Scientist: The target is an RRM domain-containing protein from Mesangiospermae, possibly just one domain of it: MDCVVQNYTAGNPAPVLYVKNLAKDVIADDFYYIFGSLFGSVEAAKSGLQVKLMQEGRMRGQAFLTFPSIELAHLALNRVNGYVLKGKPMIIQFGRNPLLLKLDLVHLLYNR

The starting nanobody, numbered sequentially along the chain, is: QVQLQESGGGLVQAGSSLRLACAATGSGFIISLMGWYRQAPGKQRGMVAIIFSSGGTQYADSVKGRFTISRDNAKNTVYLQMNSLKPEDTATYYCHAAVRYRGSSSPRLYEYWGQGTQVTVSS

Here is the predicted structure of the unmutated complex.
Amino acid sequence: MDCVVQNYTAGNPAPVLYVKNLAKDVIADDFYYIFGSLFGSVEAAKSGLQVKLMQEGRMRGQAFLTFPSIELAHLALNRVNGYVLKGKPMIIQFGRNPLLLKLDLVHLLYNR
Amino acid sequence: QVQLQESGGGLVQAGSSLRLACAATGSGFIISLMGWYRQAPGKQRGMVAIIFSSGGTQYADSVKGRFTISRDNAKNTVYLQMNSLKPEDTATYYCHAAVRYRGSSSPRLYEYWGQGTQVTVSS
């Protein structure tokens, strides 16, 4: 194998990022501060970035981050995957959502 | 390697206009997005405007209606038209690009930054 990068575990690009390995004291504001520069300010990140932080069940310590576009989500993943937040490195991949997978497929089929 | 060359900065009076340009040069790359960020002393570098390969744009709230980003695909150049400039717009403006390379099956993006161009708006 010439290209180890082919084993990209993040999945296909999507506007949602799935974040794992979060420290238990992580809060939504942590993400707004991390992505402030991407959005132009922390206040802009609060408006443009949707954070769903899972605090119970088997998904505890995980989060879904929804960006305004696939391109922004891709850039965000590229910048912060592996970033140590409150003592634990975040593991980030593109989120899988049945609706988003259907929209991605429609986009592939209709954008020729 | 992609290189970004900015131009068009300067010192102007409040209410004036400026147009920044940024040309991306190199070979084998496909632009995913290009944009402008700015940083004033003591502040974090923040997004001003982005233009996506899809043609969509995004602006910081503080510049909406005054600044317009546009692109010339033939030249791999983006422009920032800055109208009705205010002293608060004073900053170093950095061109930014995120690219993929042709022939790669990897979805990895590579980011490049210009060296910055100063915009100073006096009252």

All structures and binding effects here are model predictions, and experiments might show something different.

Scientist: What does G56N do in the nanobody's CDR2?

Colleague: Predicted affinity is essentially unchanged. Neither glycine nor the larger, polar asparagine keeps steady contact with the target, so the starting design remains the current lead.

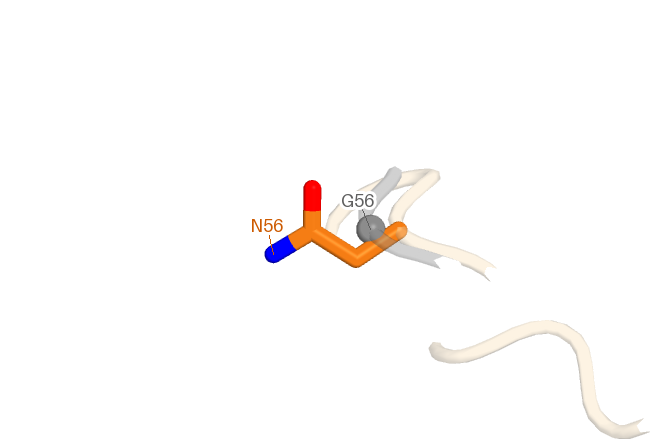
G56N, with no target residue near enough to draw; close-ups show old side chains in gray, new ones in orange and target residues in blue. Here and below, any dashes link polar atoms that lie close in one sampled model; some don't hold up in repeat predictions, and the text doesn't count them.

Scientist: And S32L, in CDR1?

Colleague: It is predicted to improve binding. Serine only grazes the target's E71, whereas leucine rests against both E71 and H74 on a target helix. Even these polar residues have carbon-rich surfaces, which a longer hydrophobic side chain can plausibly cover. This mutant becomes the current lead.

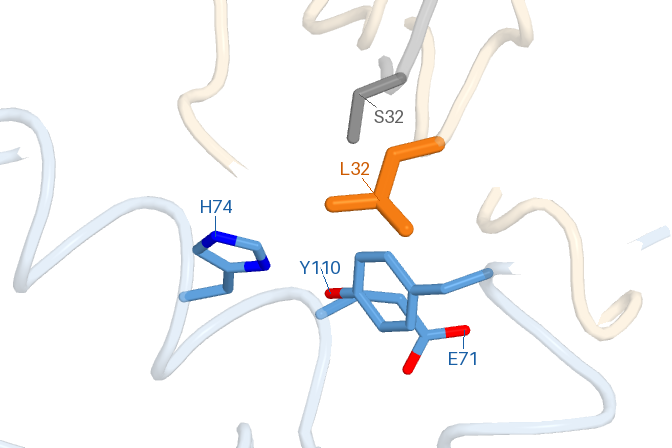
S32L beside target residues E71, H74 and Y110.

Scientist: What about P107H with E111T, both in CDR3?

Colleague: That mutant is a far poorer predicted binder. In the current lead, P107 makes a backbone hydrogen bond to the target's H74, while E111 lies against its L75 and R79 and forms a salt bridge with R79. Threonine is short and uncharged, so it cannot supply that bridge. However, the mutant has no reliable pose, and the two effects can't be separated.

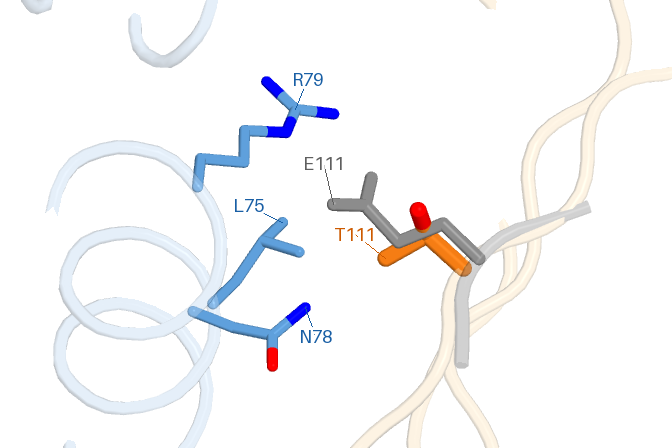
E111T overlaid on the earlier design's pose, with target L75, N78 and R79.

Scientist: How does S106D, in the same loop, fare?

Colleague: Predicted affinity falls sharply, and the nanobody can't be placed with confidence. S106 has no lasting contact with the target, so the contacts don't explain this. The added negative charge might disturb the loop, but that is a guess.

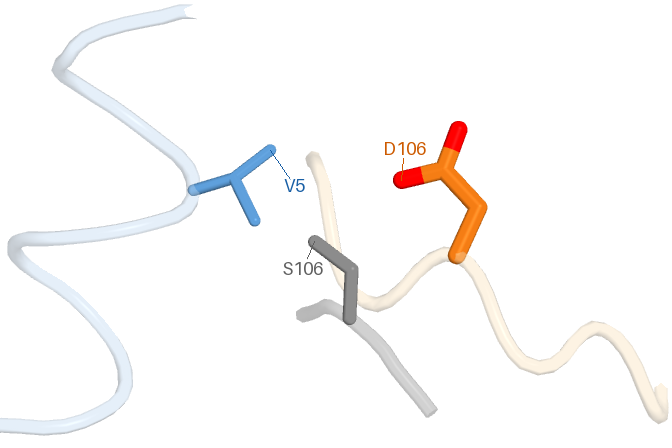
S106D overlaid on the earlier design's pose, near target V5.

Scientist: Suppose Q58F in CDR2 is combined with P107L.

Colleague: The pair is predicted to improve binding, and both mutations are carried forward. Glutamine 58 only brushes the target's L38, F39, P68 and L72, while phenylalanine settles against the last three, a sensible match of an aromatic ring to a hydrophobic patch. Leucine 107 keeps proline's backbone hydrogen bond to target H74. Elsewhere, the nanobody's R45 gains a backbone hydrogen bond to target S37, while its L33 and M47 lose contact with target E71 and G40, respectively. This comparison alone can't assign the credit.

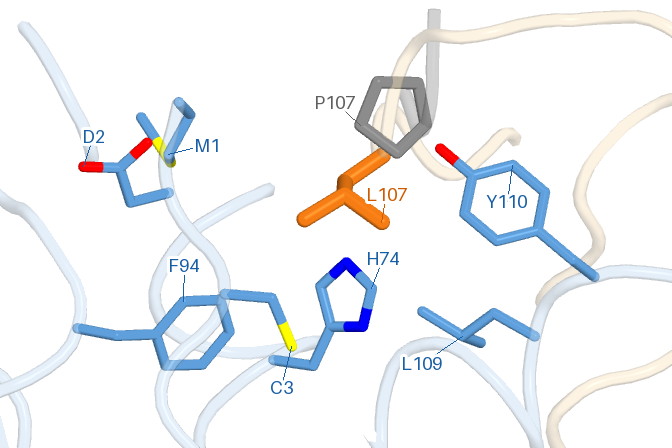
P107L among target residues including H74, F94, L109 and Y110.

Scientist: What happens with F52V, in CDR2?

Colleague: Predicted affinity rises, making this the current lead. Phenylalanine lies against the target's E71 and L72; valine touches only E71, but the pose shifts. The nanobody's S53 gains a backbone hydrogen bond to E71, and L33 and M47 recover the contacts they just lost. In exchange, R45 and M47 give up hydrogen bonds to target S37, and F58 leaves target F39. The smaller side chain may let CDR2 sit more snugly against the helix.

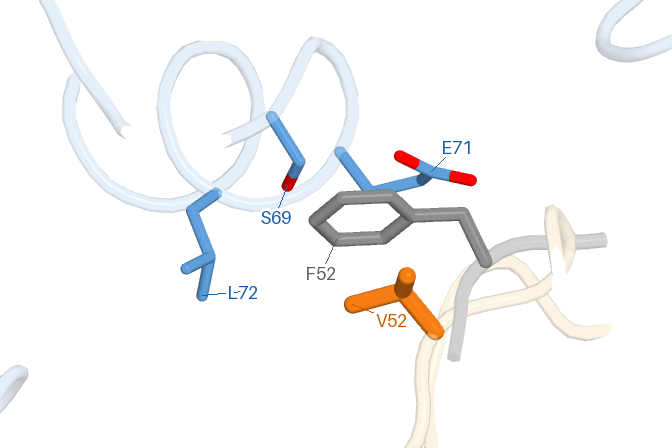
F52V beside target S69, E71 and L72.

Scientist: And V52N together with L109H in CDR3?

Colleague: This is predicted to impair binding severely, with no trustworthy pose. In the current lead, V52 contacts the target's E71, and the nanobody's L109 nestles against target H74, L75 and N78, with a backbone hydrogen bond to N78. Both mutations put polar groups where nonpolar ones fit, which could be costly, though either might be responsible.

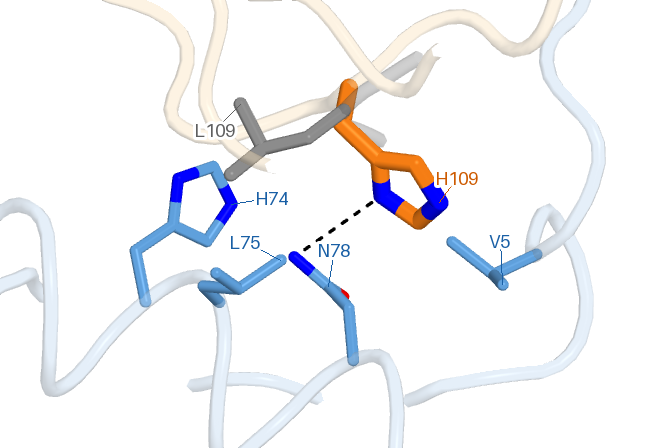
L109H with target V5, H74, L75 and N78.

Scientist: What does E111I do by itself?

Colleague: It gives a much poorer predicted binder, whose placement is uncertain. Isoleucine could in principle cover the target's L75, but it has no charge to pair with R79. Since this is the only mutation, it suggests that glutamate's salt bridge matters.

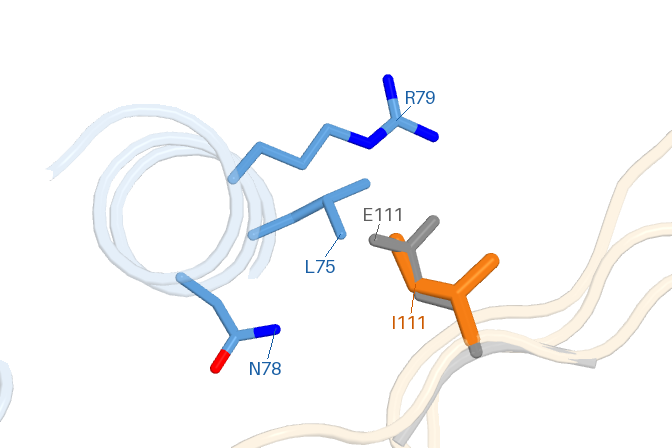
E111I overlaid on the earlier design's pose, with target L75, N78 and R79.

Scientist: How about I31D, in CDR1?

Colleague: Predicted affinity drops steeply, and no dependable pose emerges. I31 makes no steady contact with the target, so there is no lost interaction to point to. It may help shape the loop that presents L32 and L33, a role a charged aspartate might fill badly.

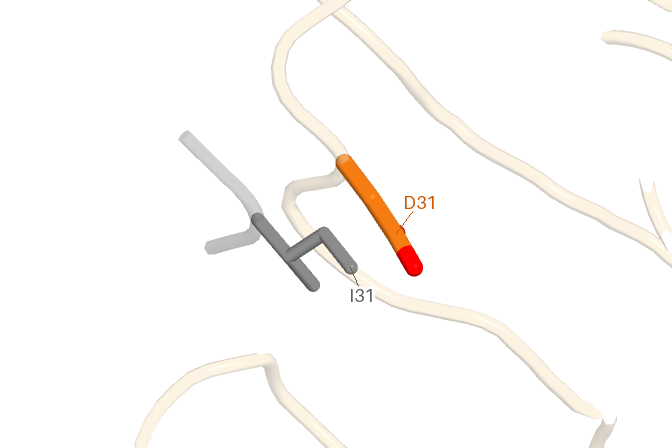
I31D, with no target residue close enough to draw.

Scientist: What if CDR1 takes I31P and L32F instead?

Colleague: The mutant is a far poorer predicted binder. Proline 31, like isoleucine, has no steady target contact. Phenylalanine 32 still meets the target's E71 and H74, but misses Y110, which leucine reaches in the current lead. The nanobody's F58 picks up target S69, but M47 loses target G40, and the hydrogen bonds from S53 to target E71 and from R100 to target Y110 disappear. Either proline's rigidity or the bulkier ring could be unsettling the fit.

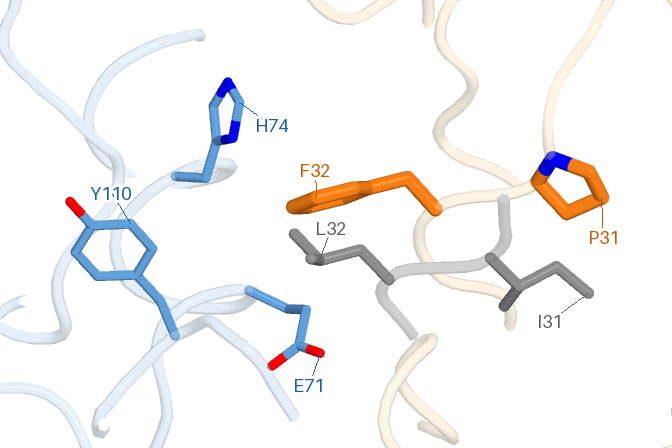
I31P and L32F, with target E71, H74 and Y110.

Scientist: What does L107M do in CDR3?

Colleague: It leaves predicted binding about the same, so leucine stays. In the current lead, L107 rests on the target's P13 and F94. Methionine keeps P13 and trades F94 for H74 and Y110, while the backbone hydrogen bond to H74 persists. A flexible hydrophobic side chain of similar size seems to serve equally well.

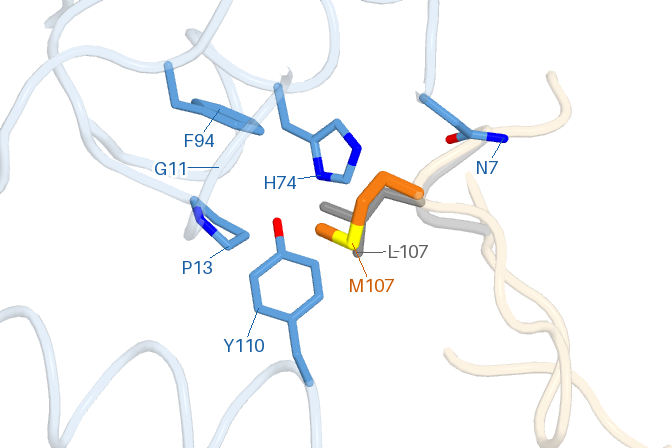
L107M among target residues including P13, H74, F94 and Y110.

Scientist: And R100K with L107P, both in that loop?

Colleague: Predicted affinity falls. R100 lies along the target's Y110 and hydrogen bonds to its backbone, whereas lysine, despite the same charge, holds no steady contact. Proline 107 retains the backbone bond to target H74 but gives up P13 and F94. The nanobody's L32 also loses target Y110, although F58 gains target S69. Both mutated positions shed contacts, so both may contribute.

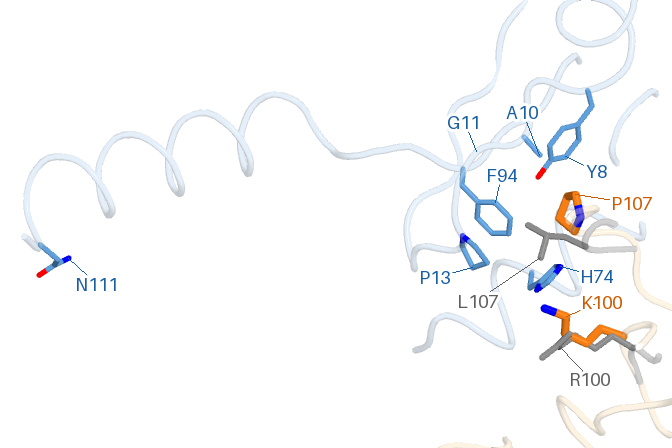
R100K and L107P, with target residues including P13, H74, F94 and N111.

Scientist: How do R100Q and L107W compare with the current lead?

Colleague: Together they are predicted to impair binding. Glutamine 100 loses the target's Y110 and merely skims H74. Tryptophan 107 preserves the backbone bond to H74, but leans on target L77 instead of P13 and F94. Arginine's long reach and flat hydrogen-bonding tip may be hard to replace, though position 100 is again changed with a partner.

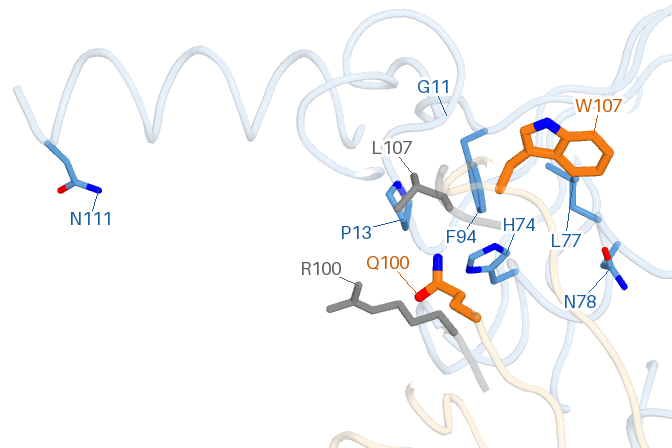
R100Q and L107W, with target residues including P13, H74, L77 and F94.

Scientist: What about S54A in CDR2 plus L109F in CDR3?

Colleague: Predicted affinity falls a long way, and the pose is unresolved. S54 hydrogen bonds to the target's E71 through both backbone and side chain, and alanine lacks the hydroxyl. Phenylalanine also adds bulk where leucine meets target H74, L75 and N78. Either could be at fault.

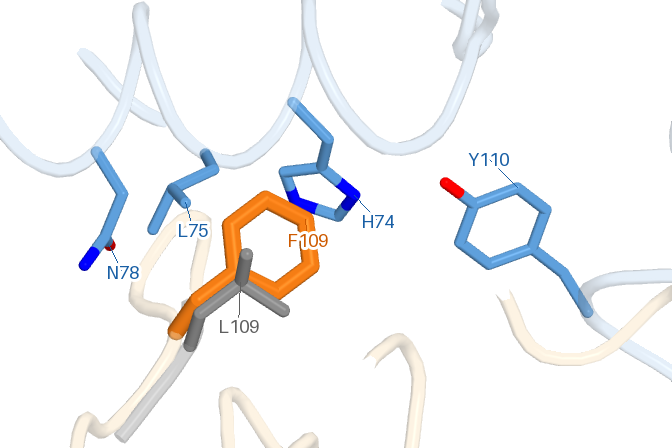
L109F overlaid on the earlier design's pose, with target H74, L75, N78 and Y110.

Scientist: And L109F alone?

Colleague: That too is a much poorer predicted binder, so this mutation is damaging even with S54 intact. The ring still contacts the target's H74, L75 and N78, but the backbone hydrogen bond to N78 is gone. The nanobody's L32 also comes away from target E71 and H74, and R100 no longer rests on target Y110. The site appears to need leucine's shape as well as its hydrophobicity.

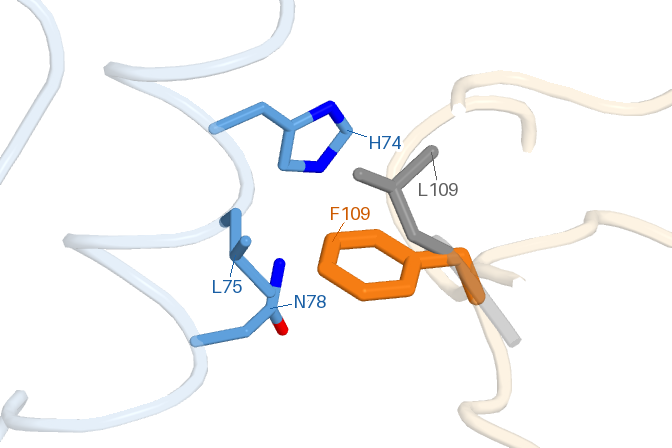
L109F against target H74, L75 and N78.

Scientist: What is the effect of L33Y, in CDR1?

Colleague: It is predicted to impair binding greatly. Leucine sits against the target's E71 and L75; tyrosine keeps L75 but exchanges E71 for L72. Its larger ring and polar hydroxyl may fit poorly against this part of the helix, though that modest change in contacts hardly explains so large a drop.

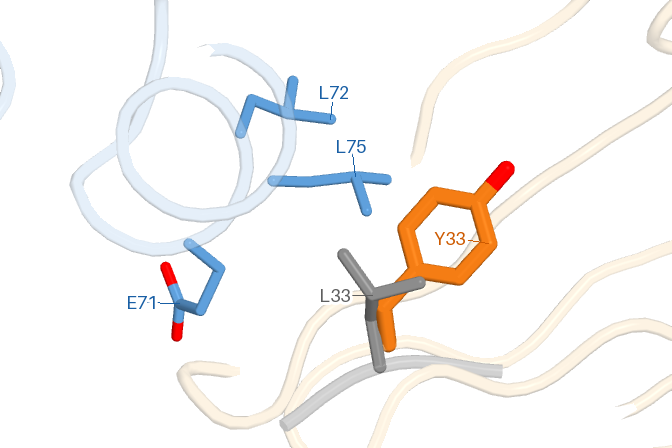
L33Y beside target E71, L72 and L75.

Scientist: How does E111F do in CDR3?

Colleague: Predicted affinity plunges, with no credible pose. An aromatic ring can stack against arginine, but apparently that is no substitute for the salt bridge to the target's R79. All three uncharged replacements fare badly, with isoleucine and phenylalanine doing so alone, which points to a need for negative charge.

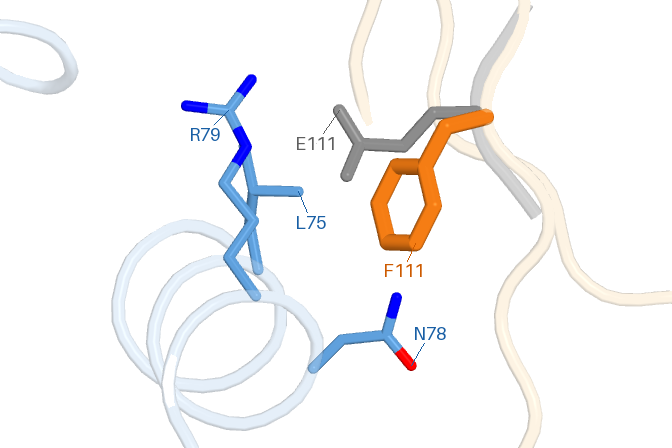
E111F overlaid on the earlier design's pose, with target L75, N78 and R79.

Scientist: What about F58D in CDR2 with R100H in CDR3?

Colleague: The result is a far poorer predicted binder that can't be positioned reliably. Aspartate would put a charge where F58 covers the target's hydrophobic P68 and L72, and histidine may be too short to reach target Y110 as arginine does. Both are plausible costs, but their shares are unknown.

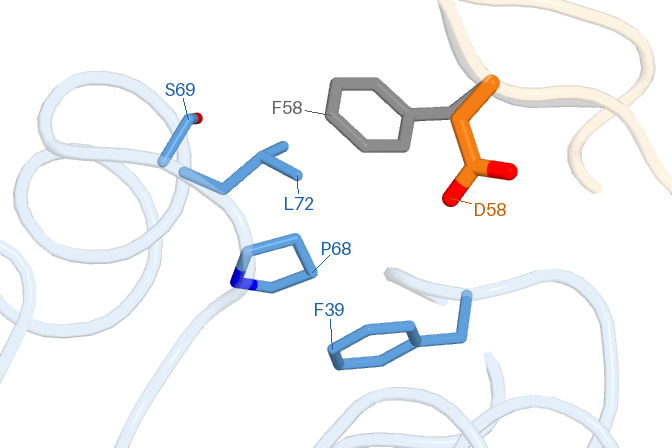
F58D overlaid on the earlier design's pose, with target F39, P68, S69 and L72.

Scientist: And S54G, in CDR2?

Colleague: It is predicted to impair binding heavily, and the pose is again uncertain. Glycine removes the hydroxyl that bonds to the target's E71 and makes the backbone more flexible. Either could loosen the loop's hold, and with no other mutation present, serine itself looks important.

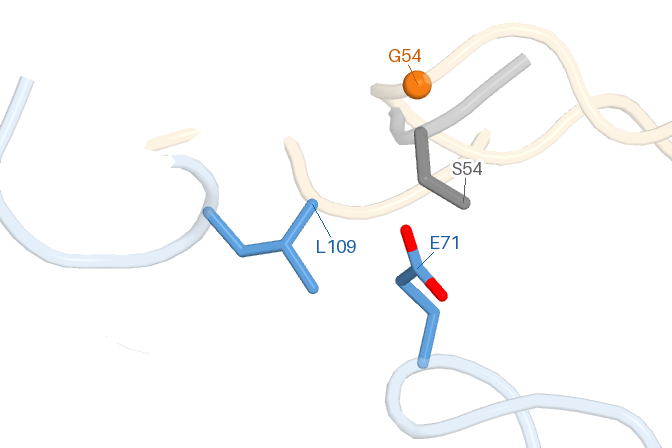
S54G overlaid on the earlier design's pose, with target E71 and L109.

Scientist: Which design comes out best overall?

Colleague: The one carrying S32L, F52V, Q58F and P107L. It is a far better predicted binder than the starting nanobody, although its modelled interface is only moderately confident. Its sequence is: QVQLQESGGGLVQAGSSLRLACAATGSGFIILLMGWYRQAPGKQRGMVAIIVSSGGTFYADSVKGRFTISRDNAKNTVYLQMNSLKPEDTATYYCHAAVRYRGSSSLRLYEYWGQGTQVTVSS

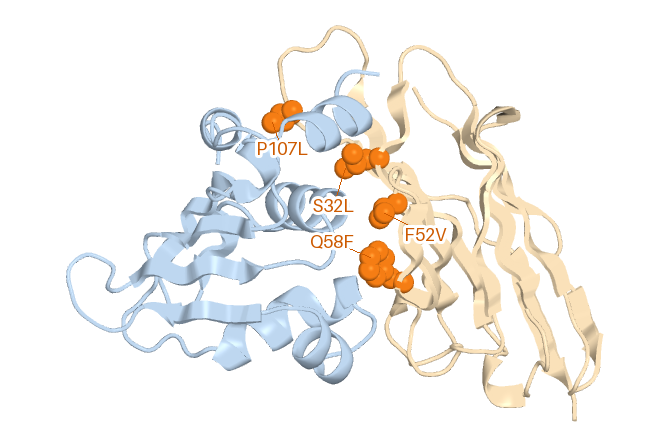
The whole final complex, with the target in pale blue, the binder in pale orange and side chains that differ from the start as orange spheres.

Scientist: So what does this target want from a binder?

Colleague: The predictions favor a close fit along the target helix running from E71 to R79. On the nanobody, that means leucines at 32, 33 and 109 and a compact valine at 52. Polar partners complete the fit: serines 53 and 54 hydrogen bond to target E71, glutamate 111 pairs with target R79, and the backbone at 107 and 109 bonds to target H74 and N78.

Around that core, the favored designs have phenylalanine 58 over target P68 and L72, leucine or methionine 107 near target P13, and arginine 100 reaching target Y110, though the evidence for 58 and 100 comes from paired mutations. The nanobody's I50 also touches target L72, and its framework M47 touches target F39 and G40, but neither is varied.

The predictions disfavor aromatic rings at 33 and 109, and prefer valine to phenylalanine at 52. They also argue against removing the charge at 111, replacing serine 54 with glycine, or putting aspartate at 31 or 106, positions that seem to matter even without steady contact with the target.